# A helical minibinder for a Nocardioidaceae HTH hxlR-type protein

The starting design is an 82-residue minibinder that lays its second helix across helices and loops of the target, an HTH hxlR-type domain-containing protein from Nocardioidaceae.

Target sequence: MTLNLTYGDLGDACAAAHALDLIGDRWSLIVVRELMFGPRTARDLESSVIGVSADELKDRLQFLEHAGVVVETELGYITKTTAYALTPWGRELETILGALGRWAHGSSRFPIMTAGMTPSGVMVAMRTMVPAGSATTPEPISVAWELTDVRRPDAAPQQFRLLWTGNQFDLAEGTLEDADVTVAGDSTAWTGVVFMGFPVDAAIAEAGLRVEGDRAALDRVLGLFADTLAEAS

Starting sequence: GKEELEELNKKILQLEKELKALKKENKKYKKEVKKDGNFTGEDKEKLEELAKKMFRLWMKINKVQSEKLKAMKKLKKEEEKQ

Predicted complex (target, then binder):
């Protein structure tokens, strides 16, 4: 095993350099992204963190736990299964993920045409683009999503809900009974609608997206993202 | 193995070229409609058809990317057994 030097070991006490020691590797922030909506098992993370090996993921989870970003917890009612969740400090990384995404869209090498997003990925992106108090609706709007991932056909769908009341844009994991509109389908299709400027009807016709309920309410939510970084490019 | 990956990469590149051409056509058409100042129902239908074509290609590219990821994972696993 080679010695891995921190920036502090090299004589650089910059806090941003320390942040790179903690989360500057290939996997750490992607693991954090996949945990932003709730606890996940290592098996779930291995599936959603595209390209990670079981050994790489194990090492990253152990490191992140030691660093205080992640904590071990339990899932399930009948059979308790070990899972990982973000600590309160780990959850603070959401705004950093948002800033990184906004900065990275300035790259000429951004692979917008070749990559979809995981369900957690697209929903984290949506939530980070609507800072607290920044979006106001005159009437309450509710949306429920059930998202699959074409790259992970064996994974269970992930469910998300939006409650938008006044200036509160509450986007979280979970179900919502009697939502104004429901959206079901592949997270890549949803990415196309929300961030690539594709019309909802094109996603329904070409990608099997299913939308039921108040289309005007959905259009209002989509309006928050109308000047996103990429058109249907 | 490696031949499958090369074929998938070629398919992705071809589909991306097609999508880029449609994006150029879409941008040109939007520019012409705005210049004319007369946005008709026929213009709306044309833009919707272009959007459907681009979305279809977008989804196809991502499906081929999924096949590529599966092929890469299989090849890596086989190499690790040796």
């Amino acid at each position: 095993m080679t010695l891995n030097l921190t920036y502090g070991d090299l004589g650089d006490a910059c806090a941003a350099a320390h942040a790179l020691d903690l989360i500057g590797d290939r996997w750490s922030l992607i693991v954090v992204r996949e945990l932003m909506f709730g606890p996940r098992t290592a098996r779930d993370l291995e599936s959603s963190v595209i390209g990670v090996s079981a050994d790489e993921l194990k090492d990253r989870l152990q490191f992140l736990e030691h660093a205080g970003v992640v904590v071990e917890t339990e899932l399930g009612y009948i059979t308790k299964t070990t899972a990982y969740a973000l600590t309160p400090w780990g959850r603070e990384l959401e705004t950093i993920l948002g800033a990184l995404g906004r900065w990275a869209h300035g790259s000429s090498r951004f692979p917008i045409m070749t990559a979809g997003m995981t369900p957690s990925g697209v929903m984290v992106a949506m939530r980070t683009m609507v800072p607290a108090g920044s979006a106001t609706t005159p009437e309450p709007i509710s949306v429920a999503w059930e998202l699959t991932d074409v790259r992970r056909p064996d994974a269970a769908p992930q469910q998300f809900r939006l409650l938008w009341t006044g200036n509160q844009f509450d986007l979280a994991e979970g179900t919502l009974e009697d939502a104004d509109v429901t959206v079901a389908g592949d997270s890549t299709a949803w990415t196309g609608v929300v961030f690539m400027g594709f019309p909802v009807d094109a996603a329904i016709a070409e990608a099997g997206l299913r939308v039921e309920g108040d289309r005007a309410a959905l259009d209002r939510v989509l309006g928050l993202f109308a000047d996103t970084l990429a058109e249907a490019s | 193995g490696k031949e499958e990956l090369e074929e998938l990469n070629k398919k992705i590149l071809q589909l991306e070229k097609e999508l880029k051409a449609l994006k150029k056509e879409n941008k040109k058409y939007k520019k012409e409609v705005k210049k004319d100042g007369n946005f008709t129902g026929e213009d709306k239908e044309k833009l919707e058809e272009l959007a459907k074509k681009m979305f279809r290609l977008w989804m196809k590219i991502n499906k081929v990317q999924s096949e590529k990821l599966k092929a890469m994972k299989k090849l890596k696993k086989e190499e690790e057994k040796q």

Binder M54, F55, W58 and M59 cover a largely nonpolar target surface that includes M113, A189, M196, F198 and A207. Binder R56 forms a salt bridge with target E206, while E16 and L19, on the binder's first helix, rest against target T114 and M113. All structures and outcomes here come from computation, not measurement.

## Trial 1: K20R

The substitution is K to R at position 20, and predicted binding holds. Neither side chain makes lasting contact with the target from this first-helix position. The parent sequence, meaning the best design so far, keeps K20.

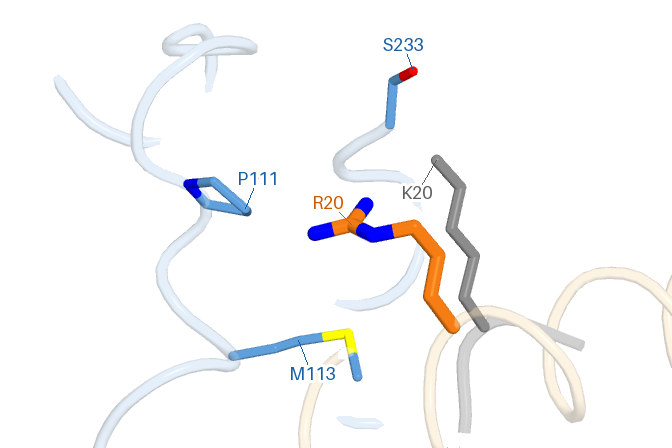
K to R at position 20, with the old side chain gray, the new one orange, and target P111, M113 and S233 blue. Each close-up shows one of several predicted models, with close polar atoms joined by dashes; the text follows the consensus of the predictions, so the two can differ.

## Trial 2: I61Q

With I to Q at position 61, modelled binding rises. Both residues lie against target T114, while binder A51 and M54 gain contacts with target F198 and M113, respectively. An amide may suit this partly polar loop, though the contacts show no clear cause. Q61 joins the parent sequence.

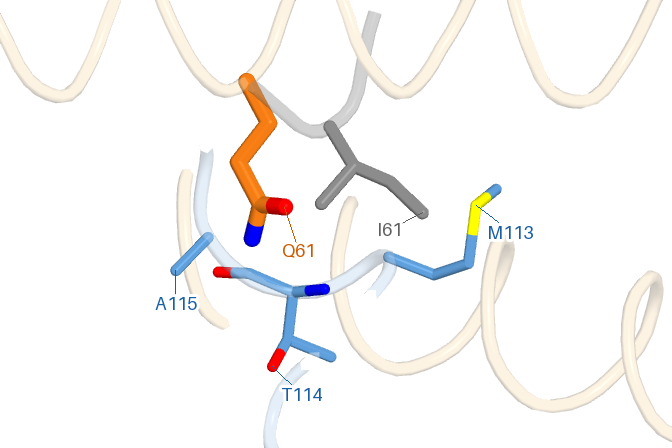
I to Q at position 61, with target M113, T114 and A115.

## Trial 3: K77R

The predicted grip neither tightens nor loosens with K to R at position 77. Both residues sit away from the target, late in the second helix, and K77 stays.

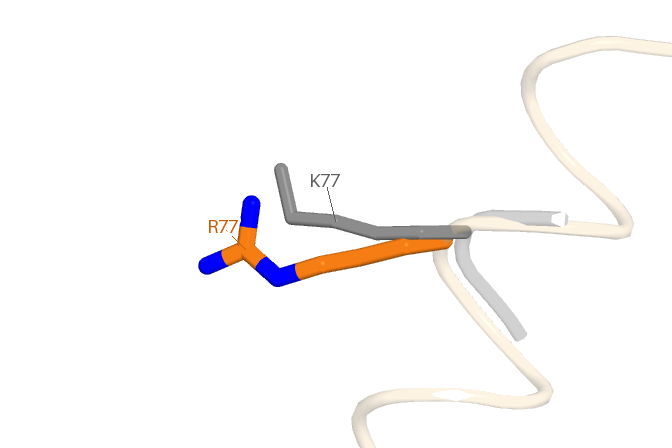
K to R at position 77, with no target residue close enough to draw.

## Trial 4: F55V

Here the substitution is F to V at position 55: computed binding holds. Valine gives up the ring's contacts with target A189, G192, A203 and A207, but keeps F198 and A202 and adds E206. A smaller nonpolar group apparently suffices. The parent sequence retains F55.

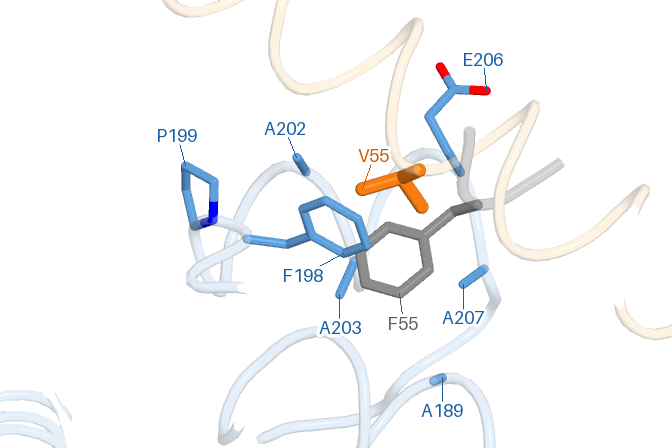
F to V at position 55, with target A189, F198, A202 and E206.

## Trial 5: E48I, F55N, R56Q, W58Y

This trial combines E to I at position 48, F to N at 55, R to Q at 56 and W to Y at 58; modelled binding drops steeply. No reliable placement emerges, so the new contacts are unknown. Making position 55 polar and removing the charge that pairs with target E206 may both contribute. None is kept.

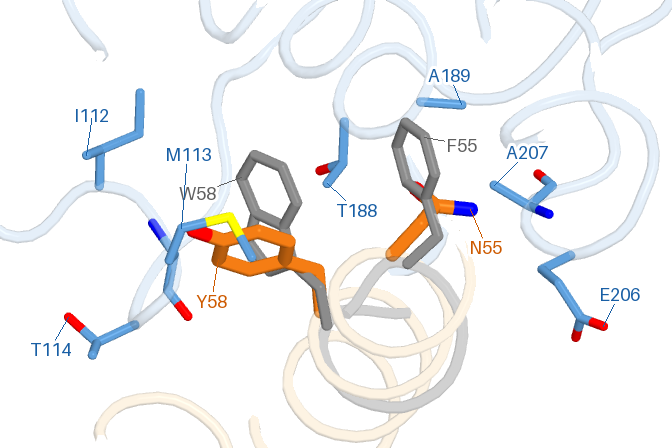
W to Y at position 58 and F to N at 55, overlaid on the parent pose, with target M113, T188 and A189.

## Trial 6: W58F

The predicted grip loosens with W to F at position 58. Tryptophan contacts target M113, T188, T191 and G192 and hydrogen-bonds to the A115 backbone. Phenylalanine reaches target M196 and F198 but loses M113, T191 and that bond, suggesting a poorer fit in these surroundings. W58 stays.

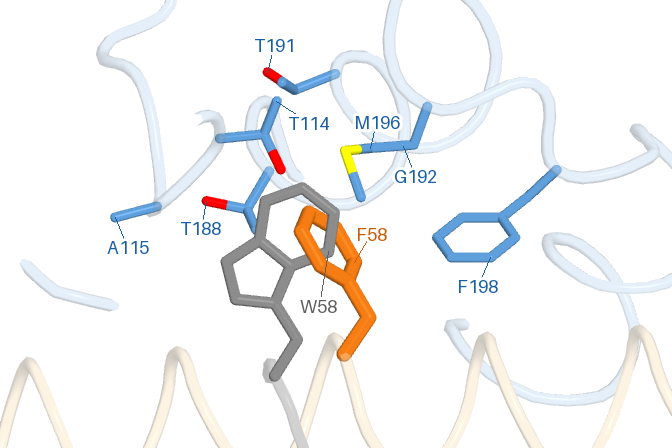
W to F at position 58, with target A115, T188, M196 and F198.

## Trial 7: K27E, K52N, K63L, K77R

The substitutions are K to E at position 27, K to N at 52, K to L at 63 and K to R at 77: predicted binding worsens. Binder N52 keeps target E206 but loses A202, position 27 no longer grazes target S233, and 63 still meets target V150. Less positive charge near E206 may matter, but this is not isolated. The set is discarded.

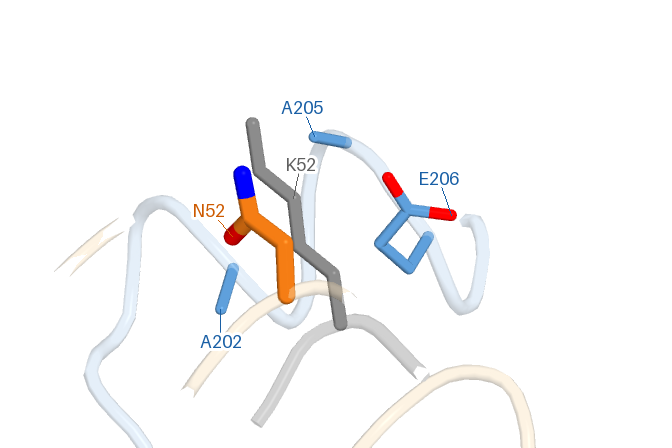
K to N at position 52, with target A202, A205 and E206.

## Trial 8: M54R

With M to R at position 54, modelled binding drops. Arginine keeps target F198 but loses M113, and binder W58 loses its hydrogen bond to target A115. A charge probably sits poorly among these nonpolar neighbours. M54 stays.

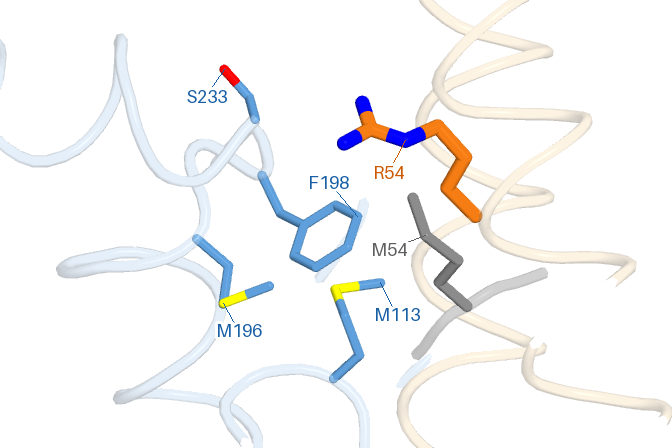
M to R at position 54, with target M113, M196 and F198.

## Trial 9: E16L, A51V, R56L, Q61R

With E to L at position 16, A to V at 51, R to L at 56 and Q to R at 61, the predicted grip loosens greatly. The variant cannot be placed with confidence. Leucine cannot form the salt bridge to target E206, and valine might crowd target F198, but both explanations are tentative. The parent sequence stands.

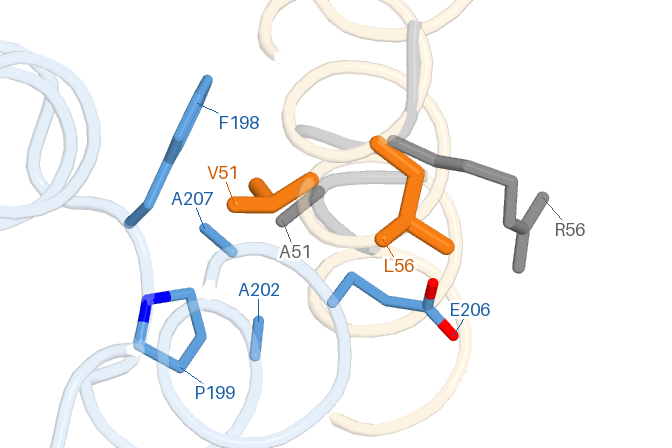
A to V at position 51 and R to L at 56, overlaid on the parent pose, with target F198, P199 and E206.

## Trial 10: K27Y, F55M, R56Y, N62H

This variant carries K to Y at position 27, F to M at 55, R to Y at 56 and N to H at 62: computed binding holds. Binder M55 covers much of the former ring's patch, and H62 preserves the hydrogen bond to target T188 while adding packing against G116. That may offset the lost salt bridge, since Y56 only brushes target E206. Nothing carries forward.

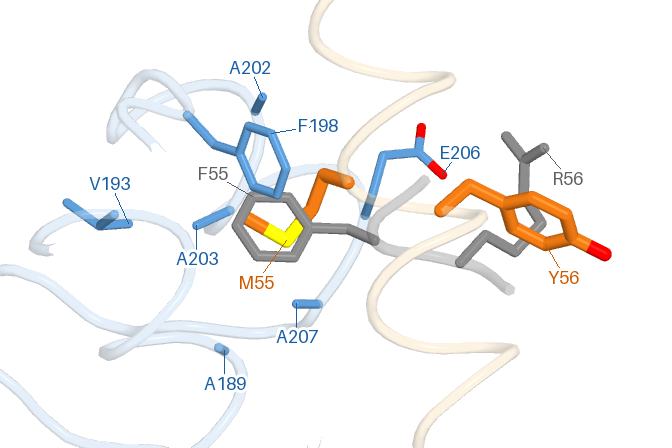
F to M at position 55 and R to Y at 56, with target F198, A202 and E206.

## Trial 11: W58Q, M59K, N62I, S66Q

With W to Q at position 58, M to K at 59, N to I at 62 and S to Q at 66, modelled binding drops sharply. Binder Q58 and K59 find backbone hydrogen bonds but give up packing against target residues including G192 and A207. I62 cannot hydrogen-bond to target T188 through its side chain. A more polar core is a likely cost, and the set is discarded.

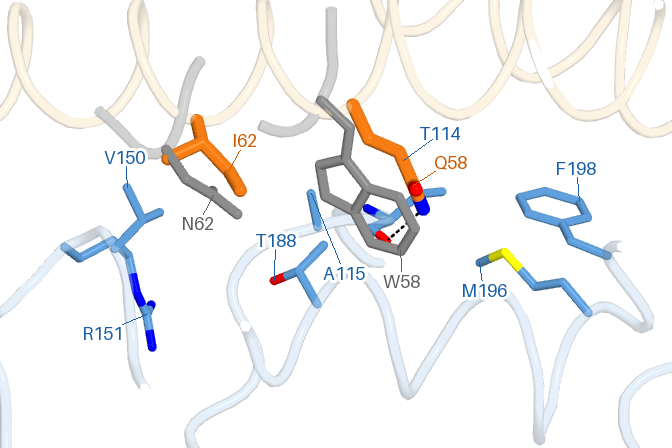
W to Q at position 58 and N to I at 62, with target T114, A115, V150 and T188.

## Trial 12: K20L, K52N, R56K, M59K

After K to L at position 20, K to N at 52, R to K at 56 and M to K at 59, the predicted grip is far looser. The binder shifts, and K59 takes over the salt bridge to target E206 from position 56. Methionine's packing against target V150, D186, T188 and A207 disappears, plausibly removing an anchor. None is kept.

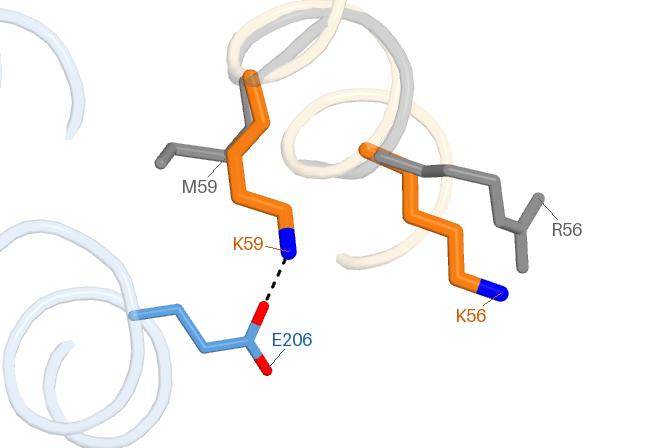
M to K at position 59 and R to K at 56, with target E206 and the old binder overlaid on the new pose.

## Trial 13: E48S

The substitution is E to S at position 48, and predicted binding holds. Serine removes a negative charge near target D201 but only skims P199, which glutamate rests against. These effects may cancel or simply be small. E48 stays.

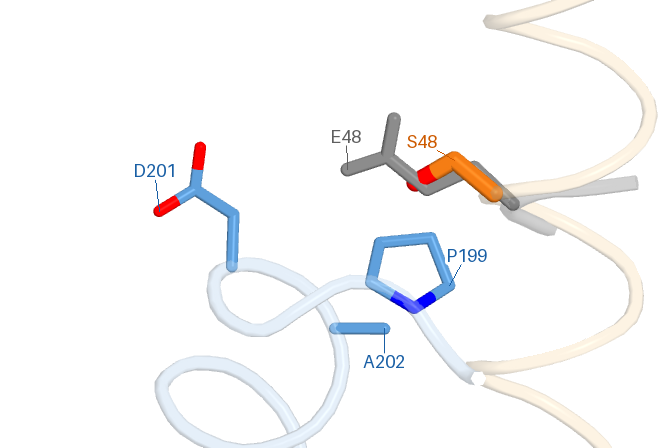
E to S at position 48, with target P199, D201 and A202.

## Trial 14: K27E, K52N, W58F, N62A

This trial joins K to E at position 27, K to N at 52, W to F at 58 and N to A at 62; modelled binding drops. Binder N52 and F58 repeat their earlier contact losses, and A62 forfeits the hydrogen bond to target T188. Their shares of the decline cannot be separated. The parent sequence stands.

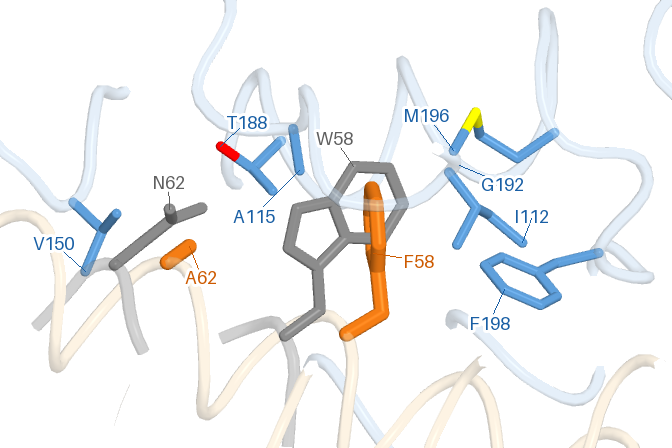
W to F at position 58 and N to A at 62, with target A115, V150, T188 and F198.

## Trial 15: E16K, L19E, K52Q, F55L

With E to K at position 16, L to E at 19, K to Q at 52 and F to L at 55, the predicted grip loosens severely. There is no dependable structure to inspect. Since position 55 tolerates other nonpolar residues, a likelier suspect is the new charge at 19, where leucine meets target M113. The set is discarded.

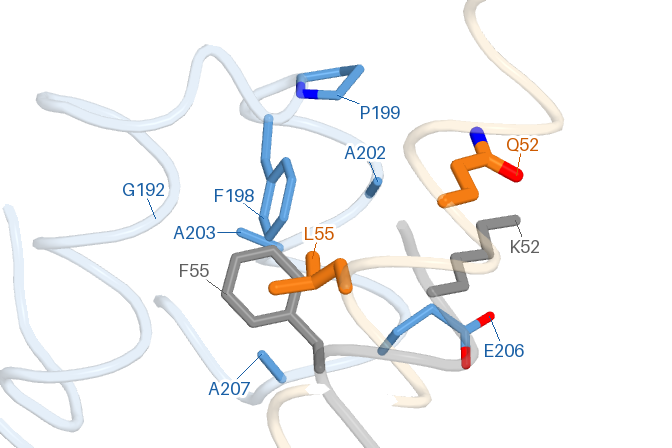
F to L at position 55 and K to Q at 52, with target F198, A202 and E206.

## Trial 16: L19F, F55V, W58F, S66Y

The substitutions are L to F at position 19, F to V at 55, W to F at 58 and S to Y at 66: predicted binding improves. Binder F19 extends beyond target M113 to M196 and F198. F58 touches those same residues, including the M113 it misses when introduced alone. V55 sits as in trial 4, and Y66 stays against target R151 without serine's backbone hydrogen bond.

Individually, V55 is neutral and F58 unfavorable, so context matters. The larger F19 may complement the smaller ring at 58, though no variant isolates it or Y66. All four are kept.

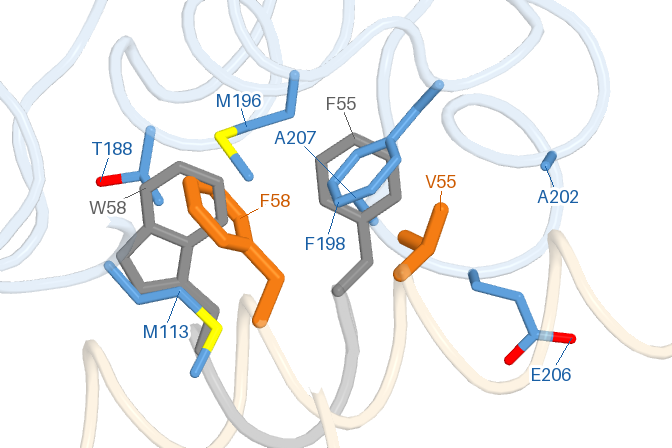
W to F at position 58 and F to V at 55, with target M113, M196, F198 and A202.

## The resulting design

The best design overall comes from trial 16 and carries F19, V55, F58, Q61 and Y66. Its predicted binding is far better than that of the start, and its interface is modelled with confidence.

Final sequence: GKEELEELNKKILQLEKEFKALKKENKKYKKEVKKDGNFTGEDKEKLEELAKKMVRLFMKQNKVQYEKLKAMKKLKKEEEKQ

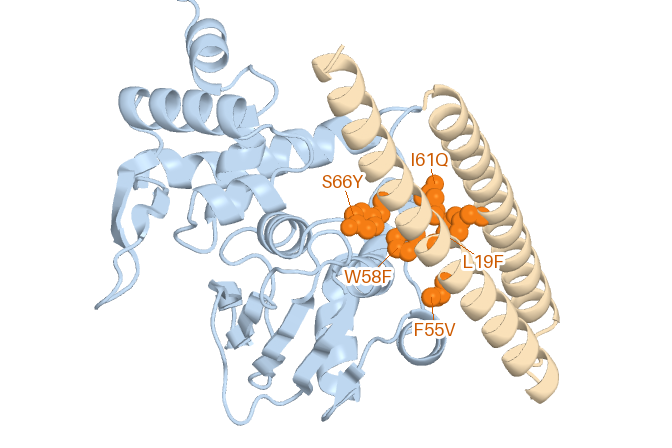
The final complex, with the target pale blue, the binder pale orange and side chains that differ from the start as orange spheres.

## What this target wants

The predictions favor nonpolar residues at binder positions 19, 54, 55, 58 and 59, facing target M113 and the surface from T188 to A207. Position 55 accepts F, V or M. Position 58 favors an aromatic ring: W over F as a lone choice, with F succeeding alongside F19, V55 and Y66.

Around this core, they favor Q over I at 61. The best design also retains K52 and R56 beside target E206, and N62 hydrogen-bonded to target T188, although Y56 and H62 are tolerated within one combination.

The predictions argue against R at 54 and, on evidence from combined substitutions only, against polar or charged residues at 19, 55, 58 and 59 and against replacing K52. Conservative swaps at 20 and 77, or serine at 48, bring no expected gain.